# Fitting a nanobody to a greasy patch on a bacterial phosphoesterase

An oily patch with charged neighbours poses a double problem: a binder has to cover the hydrocarbon without leaving nearby polar groups cut off from both water and a partner. This site on a bacterial phosphoesterase is such a patch, with phenylalanine, methionine, leucine and valine side chains bordered by glutamate, glutamine and arginine.

The target sequence: MKAGILSDSHDNAAAVASALERFRAEGVGVILHLGDVCTPSVLAGYRETGIPFLAVFGNNDYDRGGLQEATGGAFRQGPRIEEVAGRKVLMAHTFEELQPELSGRGRFDLVLFGHTHRPLTMRVGKALVLNPGESCGFLRGKHTCAIVDLDTMEPRILELPVAEASPSPASARSPGDSRRM

The starting nanobody, 124 residues long: QVQLVESGGGLVQAGDSLTLSCAASGRTSNTFAYGWFRQHPGKEREFVASIRIVDDSTYYADSVKGRFTISRDDVKNMVYLQMNSLKPEDTAVYYCAANDRLLSVSLAENYDYWGQGTQVTVSS

Predicted complex (target, then binder):
């Protein structure tokens, strides 16, 4: 089974749609969103994929009720522990939220966080530590997500093509807002 | 295997500043954190400062907060400890350490690789 992982979407619906299209094309069996969606309408296309969706809230996800309604209750406050295809997954929006679970007796195969907008893969002991980067593209100028093959634990950080509409004040980037996490 | 070599120790006066450096080499791609620890004569090593590589978060012992700053240069694989407003109680052997485990970054037992240590002596 492949996991499709994205984070820090910051209202960029075109970027989320691009990620969902890529996940469908790759045969992803679960989608994991690491927070900062922000507006629930950004997730509008996920149900049409038929792929199970699991998420954690980011610090900019103020409309928690709307996010739960849009996803049928798929969001939790991090840290979140899931077993997916026999792999133990720990996920939160910030790495700091993960630290209490990592200091305990828990042993994880996949450790996921966002917030920094920086894509990262690192093997620490048996664990794969991964940040998919930002899907929004607002801080680093690239739209990224990740796919992890849960059978092999091999990660891929993917750059997404995102078609931009004509510029408008509503679509203007806000490069500082994601850093205030 | 990670190898760590400290430098920059010496004898200074109270109130002075000193920068310690740690050169990391070998298989550094799996390093989760770097830390600075110190050992006073006849005591166990105590935590001074650490930096977590995945998000660059920094941690300090209460006794050094506001006076010491940990930083790194990932291109050069260097870790630094800037020590300001030094006191006689800062006199110790200072060790650079690295870990490759997802554990607390402020406990000496969670660090797998250690440098040789560098002496810092602060006279009053």
């Amino acid at each position: 089974m492949k996991a499709g992982i994205l984070s820090d979407s910051h209202d960029n619906a075109a970027a989320v749609a691009s990620a969902l299209e890529r996940f469908r094309a790759e045969g992803v069996g679960v989608i994991l969103h690491l927070g900062d969606v922000c507006t629930p309408s950004v997730l509008a296309g996920y149900r049409e994929t038929g792929i199970p969706f699991l998420a954690v809230f980011g610090n900019n996800d103020y409309d928690r009720g709307g996010l739960q309604e849009a996803t049928g209750g798929a969001f939790r406050q991090g840290p979140r522990i899931e077993e997916v295809a026999g792999r133990k997954v720990l996920m939160a929006h910030t790495f700091e939220e993960l630290q209490p679970e990592l200091s305990g007796r828990g042993r994880f195969d996949l450790v996921l966080f966002g917030h920094t907008h920086r894509p990262l893969t690192m093997r620490v002991g048996k664990a794969l530590v991964l940040n998919p980067g930002e899907s929004c593209g607002f801080l680093r100028g690239k739209h990224t997500c990740a796919i992890v093959d849960l059978d092999t634990m091999e990660p891929r950080i993917l750059e997404l093509p995102v078609a931009e509409a004509s510029p408008s004040p509503a679509s203007a980037r806000s490069p500082g807002d994601s850093r205030r996490m | 295997q990670v190898q760590l070599v400290e430098s920059g120790g010496g004898l200074v006066q109270a109130g002075d500043s000193l920068t310690l450096s740690c050169a990391a080499s070998g298989r550094t791609s799996n390093t989760f954190a770097y830390g600075w620890f110190r050992q006073h004569p006849g005591k166990e090593r105590e935590f001074v400062a650490s930096i977590r590589i995945v998000d660059d978060s920094t941690y300090y012992a209460d006794s050094v907060k506001g006076r010491f700053t940990i930083s790194r240069d990932d291109v050069k694989n260097m870790v630094y400890l800037q020590m300001n407003s030094l006191k006689p109680e800062d006199t110790a052997v200072y060790y650079c350490a690295a870990n490759d485990r997802l554990l607390s970054v402020s406990l000496a037992e969670n660090y797998d690789y250690w440098g040789q240590g560098t002496q810092v002596t602060v006279s009053s």

All structures and binding outcomes here were computed, not measured. Residues are numbered sequentially along each chain, without an antibody numbering scheme.

At the start, the binder's CDR2 loop covered target Phe95, Phe113 and Met122 and made polar contacts with Glu96 and Gln99, while CDR1 and CDR3 met around target Val124. At each step a script made substitutions in the best design so far, and the variant was compared with that design.

## Step 1: leucine 102 to tryptophan

The binder's Leu102, in CDR3, rested against the target's own Leu102, Val124 and Val129. Introducing tryptophan produced a loss in predicted binding.

The indole kept those partners and reached target Phe95, but binder Tyr59 lost its hydrogen bond to target Glu96. Accommodating the ring may have disturbed the fit elsewhere.

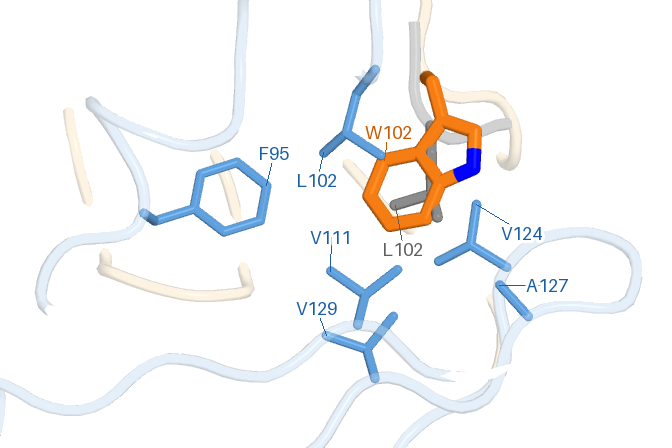
Leucine 102 to tryptophan near target Phe95, Leu102, Val124 and Val129, with the old side chain gray, the new one orange and target residues blue. The close-ups each come from a single predicted structure, whose polar contacts are dashed; the text goes by what most predictions agree on, which may be fewer bonds.

## Step 2: aspartate 55 to threonine, aspartate 100 to asparagine

Binder Asp55, in CDR2, grazed target Phe95 and Thr116; Asp100, in CDR3, grazed Val124 and Gly125. With both replaced, predicted affinity fell sharply.

No reliable binding pose emerged. Each substitution removed a negative charge, but their effects could not be separated.

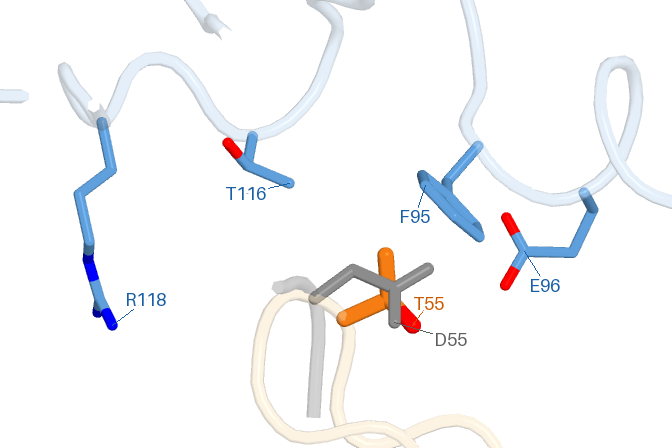
Aspartate 55 to threonine, with target Phe95, Glu96, Thr116 and Arg118.

## Step 3: serine 29 to asparagine, valine 54 to leucine

Binder Ser29, in CDR1, only brushed target Met122, whereas Val54, in CDR2, nestled among Phe95, Phe113 and Met122. What this pair did to modelled binding was greatly reduce it.

The nanobody had no convincing placement. Leucine may have been too long for valine's niche, though the asparagine could also have contributed.

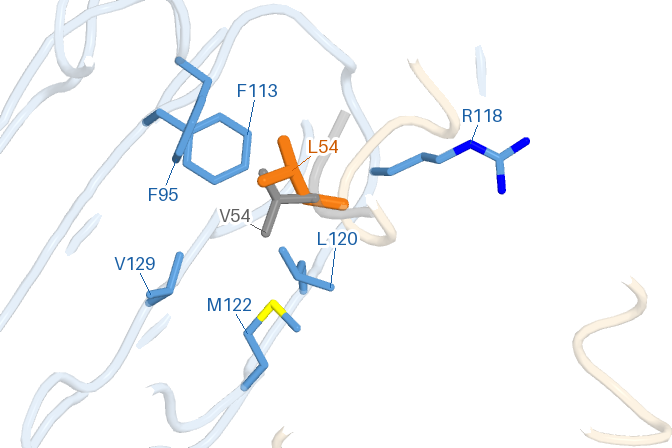
Valine 54 to leucine, with target Phe95, Phe113, Leu120 and Met122.

## Step 4: phenylalanine 32 to valine, serine 104 to threonine

Binder Phe32, in CDR1, lay against target Phe95 and Val124, and Ser104, in CDR3, skimmed Gln99 and Ser103. The prediction classed the pair as affinity-neutral, so it was not kept.

Val32 held only target Val124, and binder Ile53 left Met122. Meanwhile Thr104 hydrogen-bonded to target Ser103, and the backbone of binder Leu102 to Gln99. Gains and losses may have cancelled.

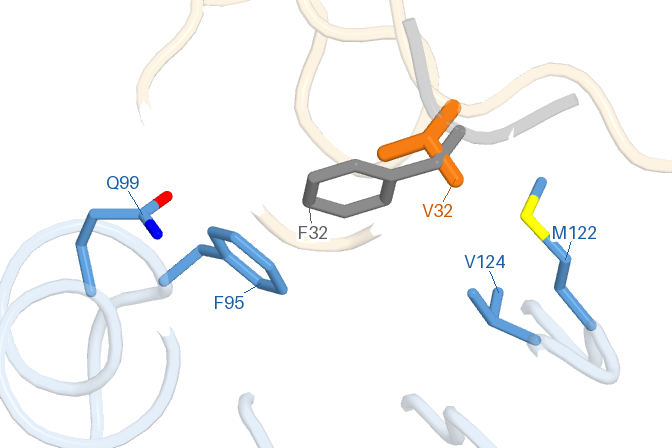
Phenylalanine 32 to valine, with target Phe95, Gln99, Met122 and Val124.

## Step 5: leucine 102 to tyrosine

Binder Leu102 still sat against target Leu102, Val124 and Val129. Tyrosine probably left the nanobody binding about as tightly, by the calculation, and leucine stayed.

The pose shifted, however. Tyr102 leaned on target Arg105 instead, binder Arg52 lost its salt bridge to Glu96, and Phe32 replaced Ile53 and Val54 against target Met122. The tie apparently reflected a different arrangement rather than a ring fitting leucine's place.

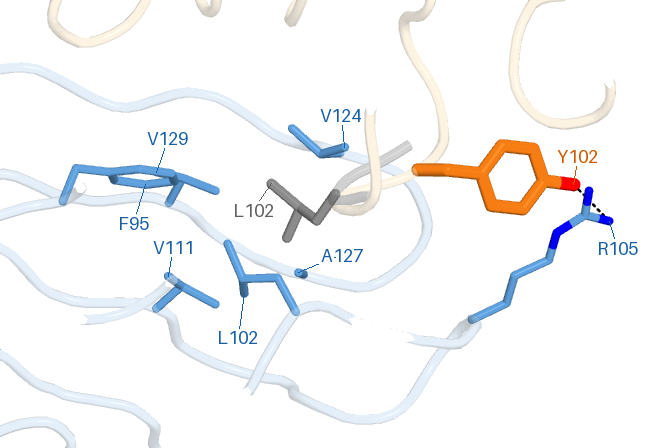
Leucine 102 to tyrosine, with target Leu102, Arg105, Val124 and Val129.

## Step 6: leucine 102 to isoleucine

The same binder leucine, with its three aliphatic partners, was exchanged for its isomer. This brought a loss in computed binding.

Ile102 touched target Leu102 and Val124 but missed Val129. Isoleucine branches closer to the backbone, which likely shortened its useful reach.

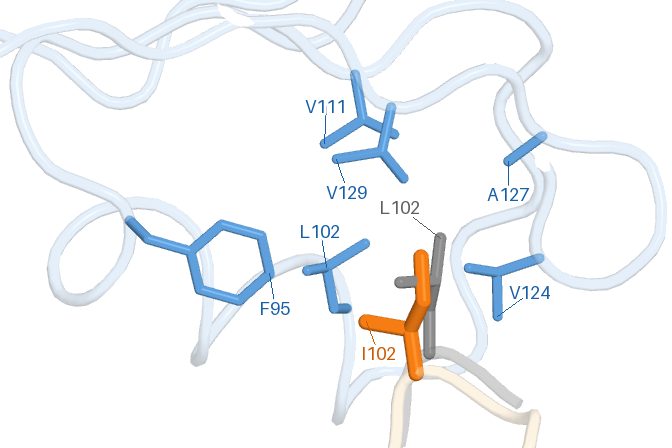
Leucine 102 to isoleucine, with target Leu102, Val124 and Val129.

## Step 7: threonine 31 to serine, aspartate 55 to leucine, arginine 101 to tyrosine

These binder residues, one per CDR, made only glancing contacts: Thr31 with target Met122, Asp55 with Phe95 and Thr116, and Arg101 with Val124. Expected affinity dropped far below that of the best design so far.

No trustworthy complex formed. As in step 2, Asp55 had been replaced, which made it a suspect without isolating it.

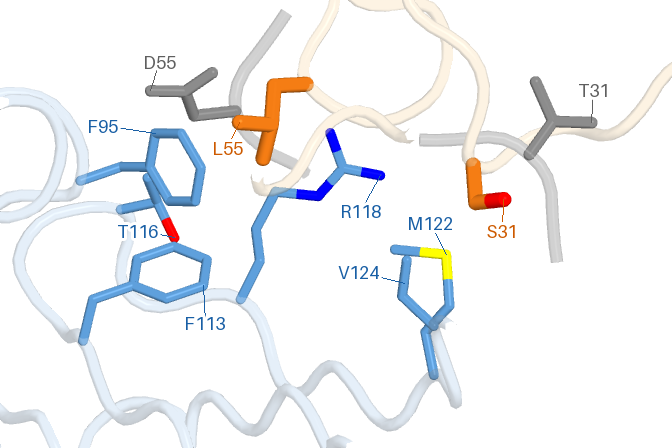
Aspartate 55 to leucine and threonine 31 to serine, with target Phe95, Phe113, Thr116 and Met122.

## Step 8: phenylalanine 32 to proline, serine 106 to threonine

Binder Phe32 touched target Phe95 and Val124, while Ser106, in CDR3, had no lasting target contact. The two substitutions improved predicted binding, and both were carried forward.

Pro32 sat against target Met122 and Val124, and binder Asp55 settled onto Phe95. Thr106 remained out of contact. Proline's compact ring may have suited this surface and steadied CDR1, although neither substitution was tested alone.

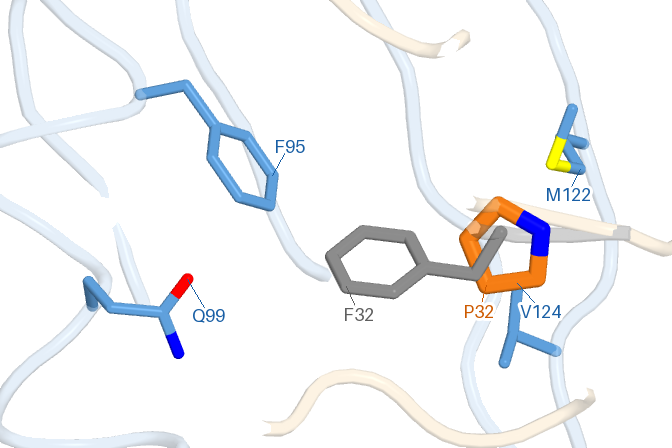
Phenylalanine 32 to proline, with target Phe95, Met122 and Val124.

## Step 9: serine 104 to threonine

Binder Ser104 lay just within reach of target Gln99 and Ser103. On its own, threonine was predicted to enhance affinity, and it joined the best design so far.

Thr104 hydrogen-bonded to target Ser103, as in step 4, and the backbone of binder Ile53 gained a hydrogen bond to Arg118. The added methyl group plausibly held the hydroxyl in a useful orientation.

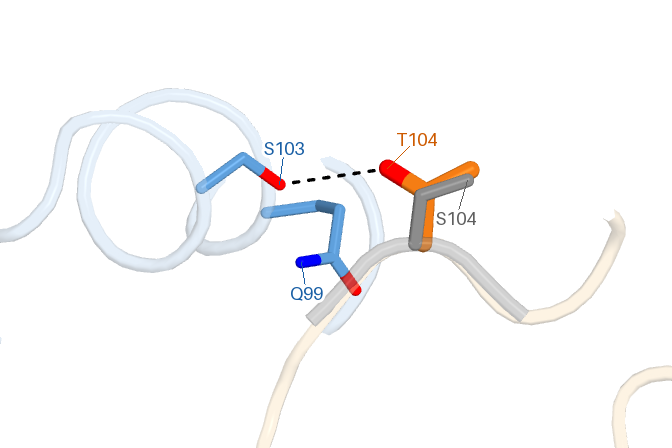
Serine 104 to threonine, with target Gln99 and Ser103.

## Step 10: arginine 52 to valine

Binder Arg52, in CDR2, lay across target Phe95 and formed a salt bridge with Glu96. Valine probably left the nanobody binding far less tightly, according to the model.

Val52 still touched Phe95, but the salt bridge was gone, along with binder Ile53's bond to target Arg118 and Val54's contact with Leu120. Arginine offers both a greasy stem and a charged tip, and valine could evidently mimic only the stem.

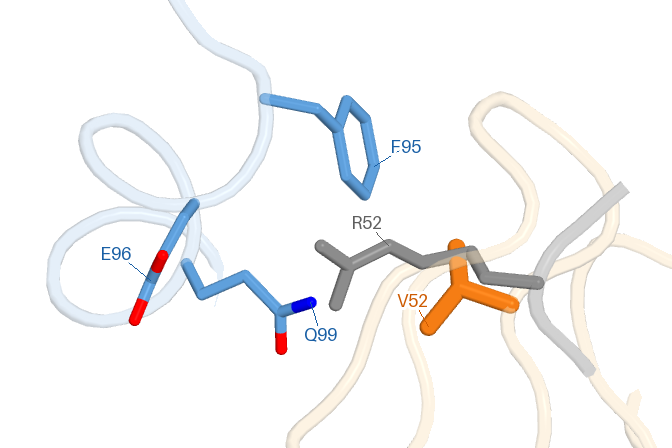
Arginine 52 to valine, with target Phe95, Glu96 and Gln99.

## Step 11: aspartate 55 to serine

By now binder Asp55 rested on target Phe95 and Phe113. Putting serine there caused a large loss in predicted binding.

Ser55 kept only Phe95. Binder Val54 lost target Leu120 and the CDR3 backbone lost its bond to Gln99, despite new hydrogen bonds from Arg52 and Ser57 to target Gln99 and Glu96. Aspartates often brace turns, so this one may have shaped CDR2, which would also fit steps 2 and 7.

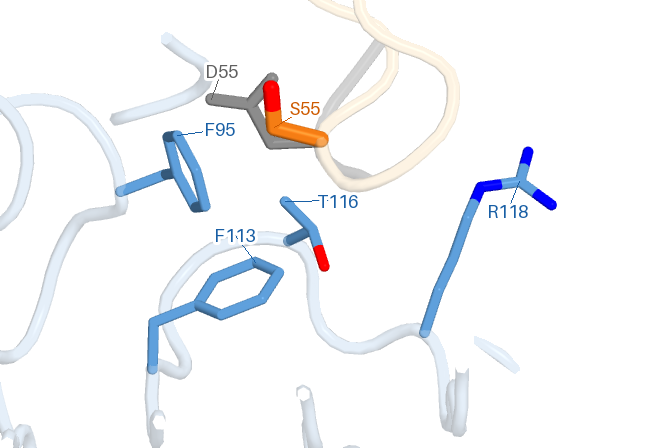
Aspartate 55 to serine, with target Phe95, Phe113, Thr116 and Arg118.

## Step 12: proline 32 to phenylalanine, leucine 103 to glutamate, threonine 104 to arginine

Binder Pro32 touched target Met122 and Val124, Leu103 in CDR3 brushed Gln99, Leu102 and Ser103, and Thr104 bonded to Ser103. Computed affinity diminished with this trio.

Glu103 met target Ser103 and hydrogen-bonded to the Gly104 backbone, but Phe32 touched only Phe95 and Arg104 merely grazed Gln99. The binder's backbone bonds to target Arg118 and Gln99 also vanished. Undoing two previously kept substitutions likely outweighed the new contacts.

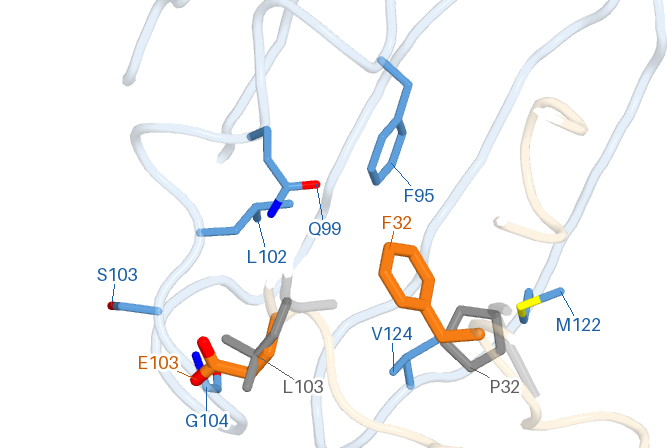
Proline 32 to phenylalanine and leucine 103 to glutamate, with target Phe95, Ser103, Gly104, Met122 and Val124.

## Step 13: asparagine 99 to leucine

Binder Asn99, in CDR3, had no persistent contact with the target. Leucine did essentially nothing to predicted binding and was set aside.

It made no steady contact either, consistent with a position outside the interface.

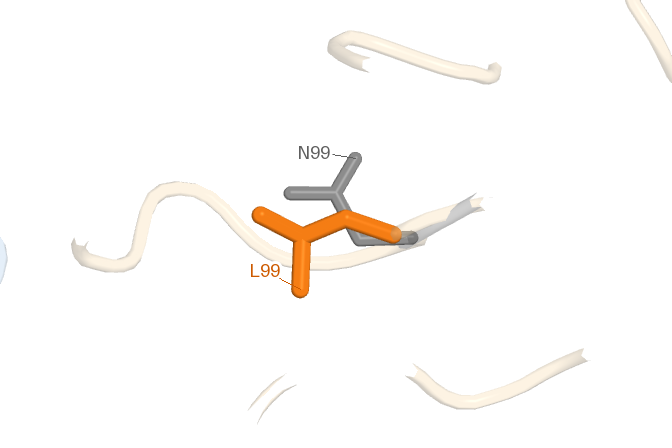
Asparagine 99 to leucine, with no target residue close enough to draw.

## Step 14: aspartate 100 to valine

Binder Asp100 lightly touched target Val124 and Gly125. Valine came out affinity-neutral in the calculation and was not adopted.

Val100 still only grazed Val124, while binder Leu102 added a contact with target Phe95. The charge seemed dispensable, pointing further toward Asp55 as the cause in step 2.

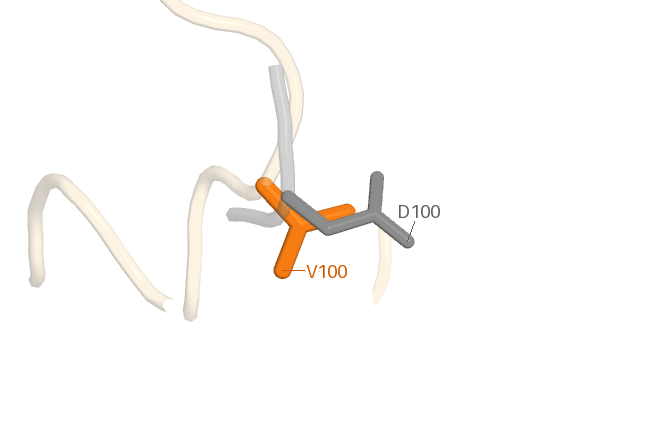
Aspartate 100 to valine, with no target residue near enough to show.

## Step 15: asparagine 30 to tyrosine, leucine 102 to glycine, threonine 104 to tyrosine

Binder Asn30, in CDR1, skimmed target Met122, Arg123 and Val124. Binder Leu102 held its aliphatic cluster and a backbone bond to target Gln99, and Thr104 bonded to Ser103. The variant was predicted to bind far less tightly.

No dependable pose was found. Removing the leucine side chain and the threonine's hydrogen bond probably cost CDR3 its grip, though the blame could not be divided among the three.

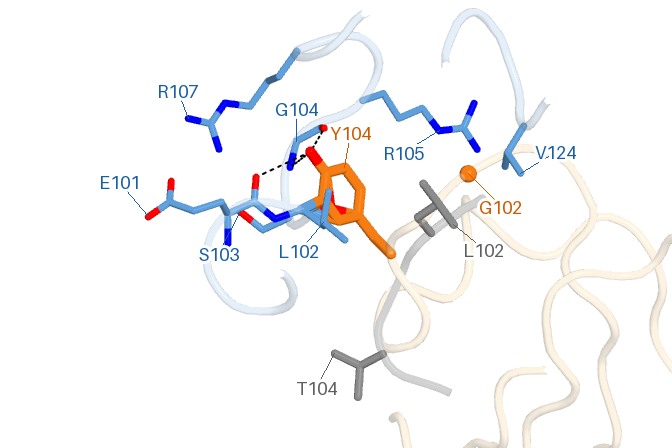
Leucine 102 to glycine and threonine 104 to tyrosine, with target Leu102, Ser103, Arg105 and Val124.

## Step 16: arginine 52 to serine, aspartate 55 to proline

Binder Arg52 engaged target Phe95 and Glu96, and Asp55 lay on Phe95 and Phe113. Replacing both produced a steep loss in modelled binding.

The complex could not be placed with confidence, in keeping with the separate losses at these positions in steps 10 and 11.

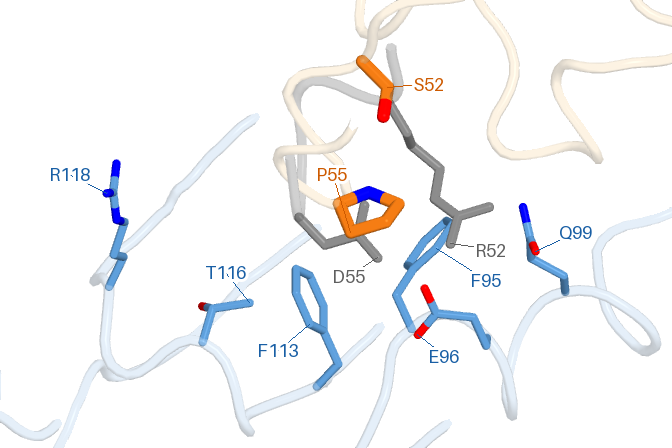
Aspartate 55 to proline and arginine 52 to serine, with target Phe95, Glu96, Phe113 and Arg118.

## Step 17: asparagine 30 to glutamate, serine 57 to alanine, asparagine 99 to leucine

Binder Asn30 brushed target Met122, Arg123 and Val124; Ser57, in CDR2, and Asn99 had no regular partners. Predicted affinity improved, and all three substitutions were kept.

The contacts did not explain why: Glu30 grazed the same residues, and Ala57 and Leu99 made no steady contact. Glutamate may have felt a loose attraction to target Arg123, but no salt bridge appeared. Leu99 alone had been neutral.

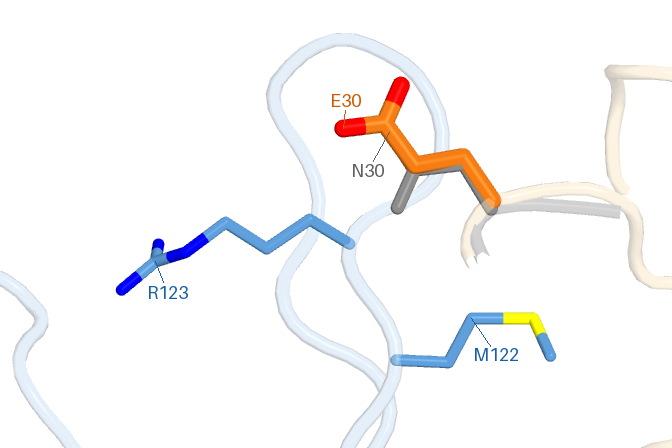
Asparagine 30 to glutamate, with target Met122 and Arg123.

## What this target wants from a binder

The best design overall came from step 17 and carried Glu30, Pro32, Ala57, Leu99, Thr104 and Thr106. Its interface was modelled confidently, and it was predicted to bind far better than the starting nanobody.

The final sequence: QVQLVESGGGLVQAGDSLTLSCAASGRTSETPAYGWFRQHPGKEREFVASIRIVDDATYYADSVKGRFTISRDDVKNMVYLQMNSLKPEDTAVYYCAALDRLLTVTLAENYDYWGQGTQVTVSS

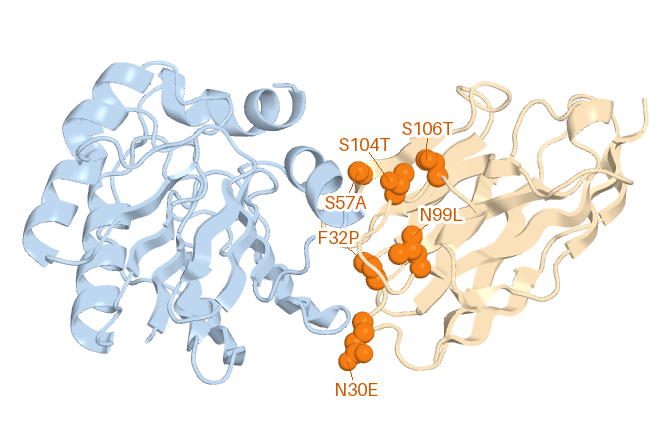
The final complex, with the target pale blue, the binder pale orange and side chains that differ from the start as orange spheres.

The predictions favored a largely unchanged CDR2. Binder Arg52 supplied hydrocarbon for target Phe95 and a positive charge for Glu96, which also hydrogen-bonded to binder Tyr59. Compact Val54 sat among target Phe95, Phe113, Leu120 and Met122. Target Arg118 was met by the backbones of binder Ile53 and Val54 and a salt bridge from Asp56, though it also lay near the like-charged framework Arg72. Aspartate was preferred at binder position 55, even close to target Glu96.

In the other loops, the predictions favored leucine at binder position 102 for target Leu102, Val124 and Val129, and threonine at 104 for target Ser103. Proline at 32, against target Met122 and Val124, was favored too, though only tested alongside other substitutions. Binder positions 99 and 100 tolerated hydrophobic replacements.

They argued against replacing binder Arg52 or Asp55, against tryptophan or isoleucine at 102 and, less certainly, against enlarging Val54. This patch appeared to reward well-shaped side chains and satisfied polar neighbours more than added bulk.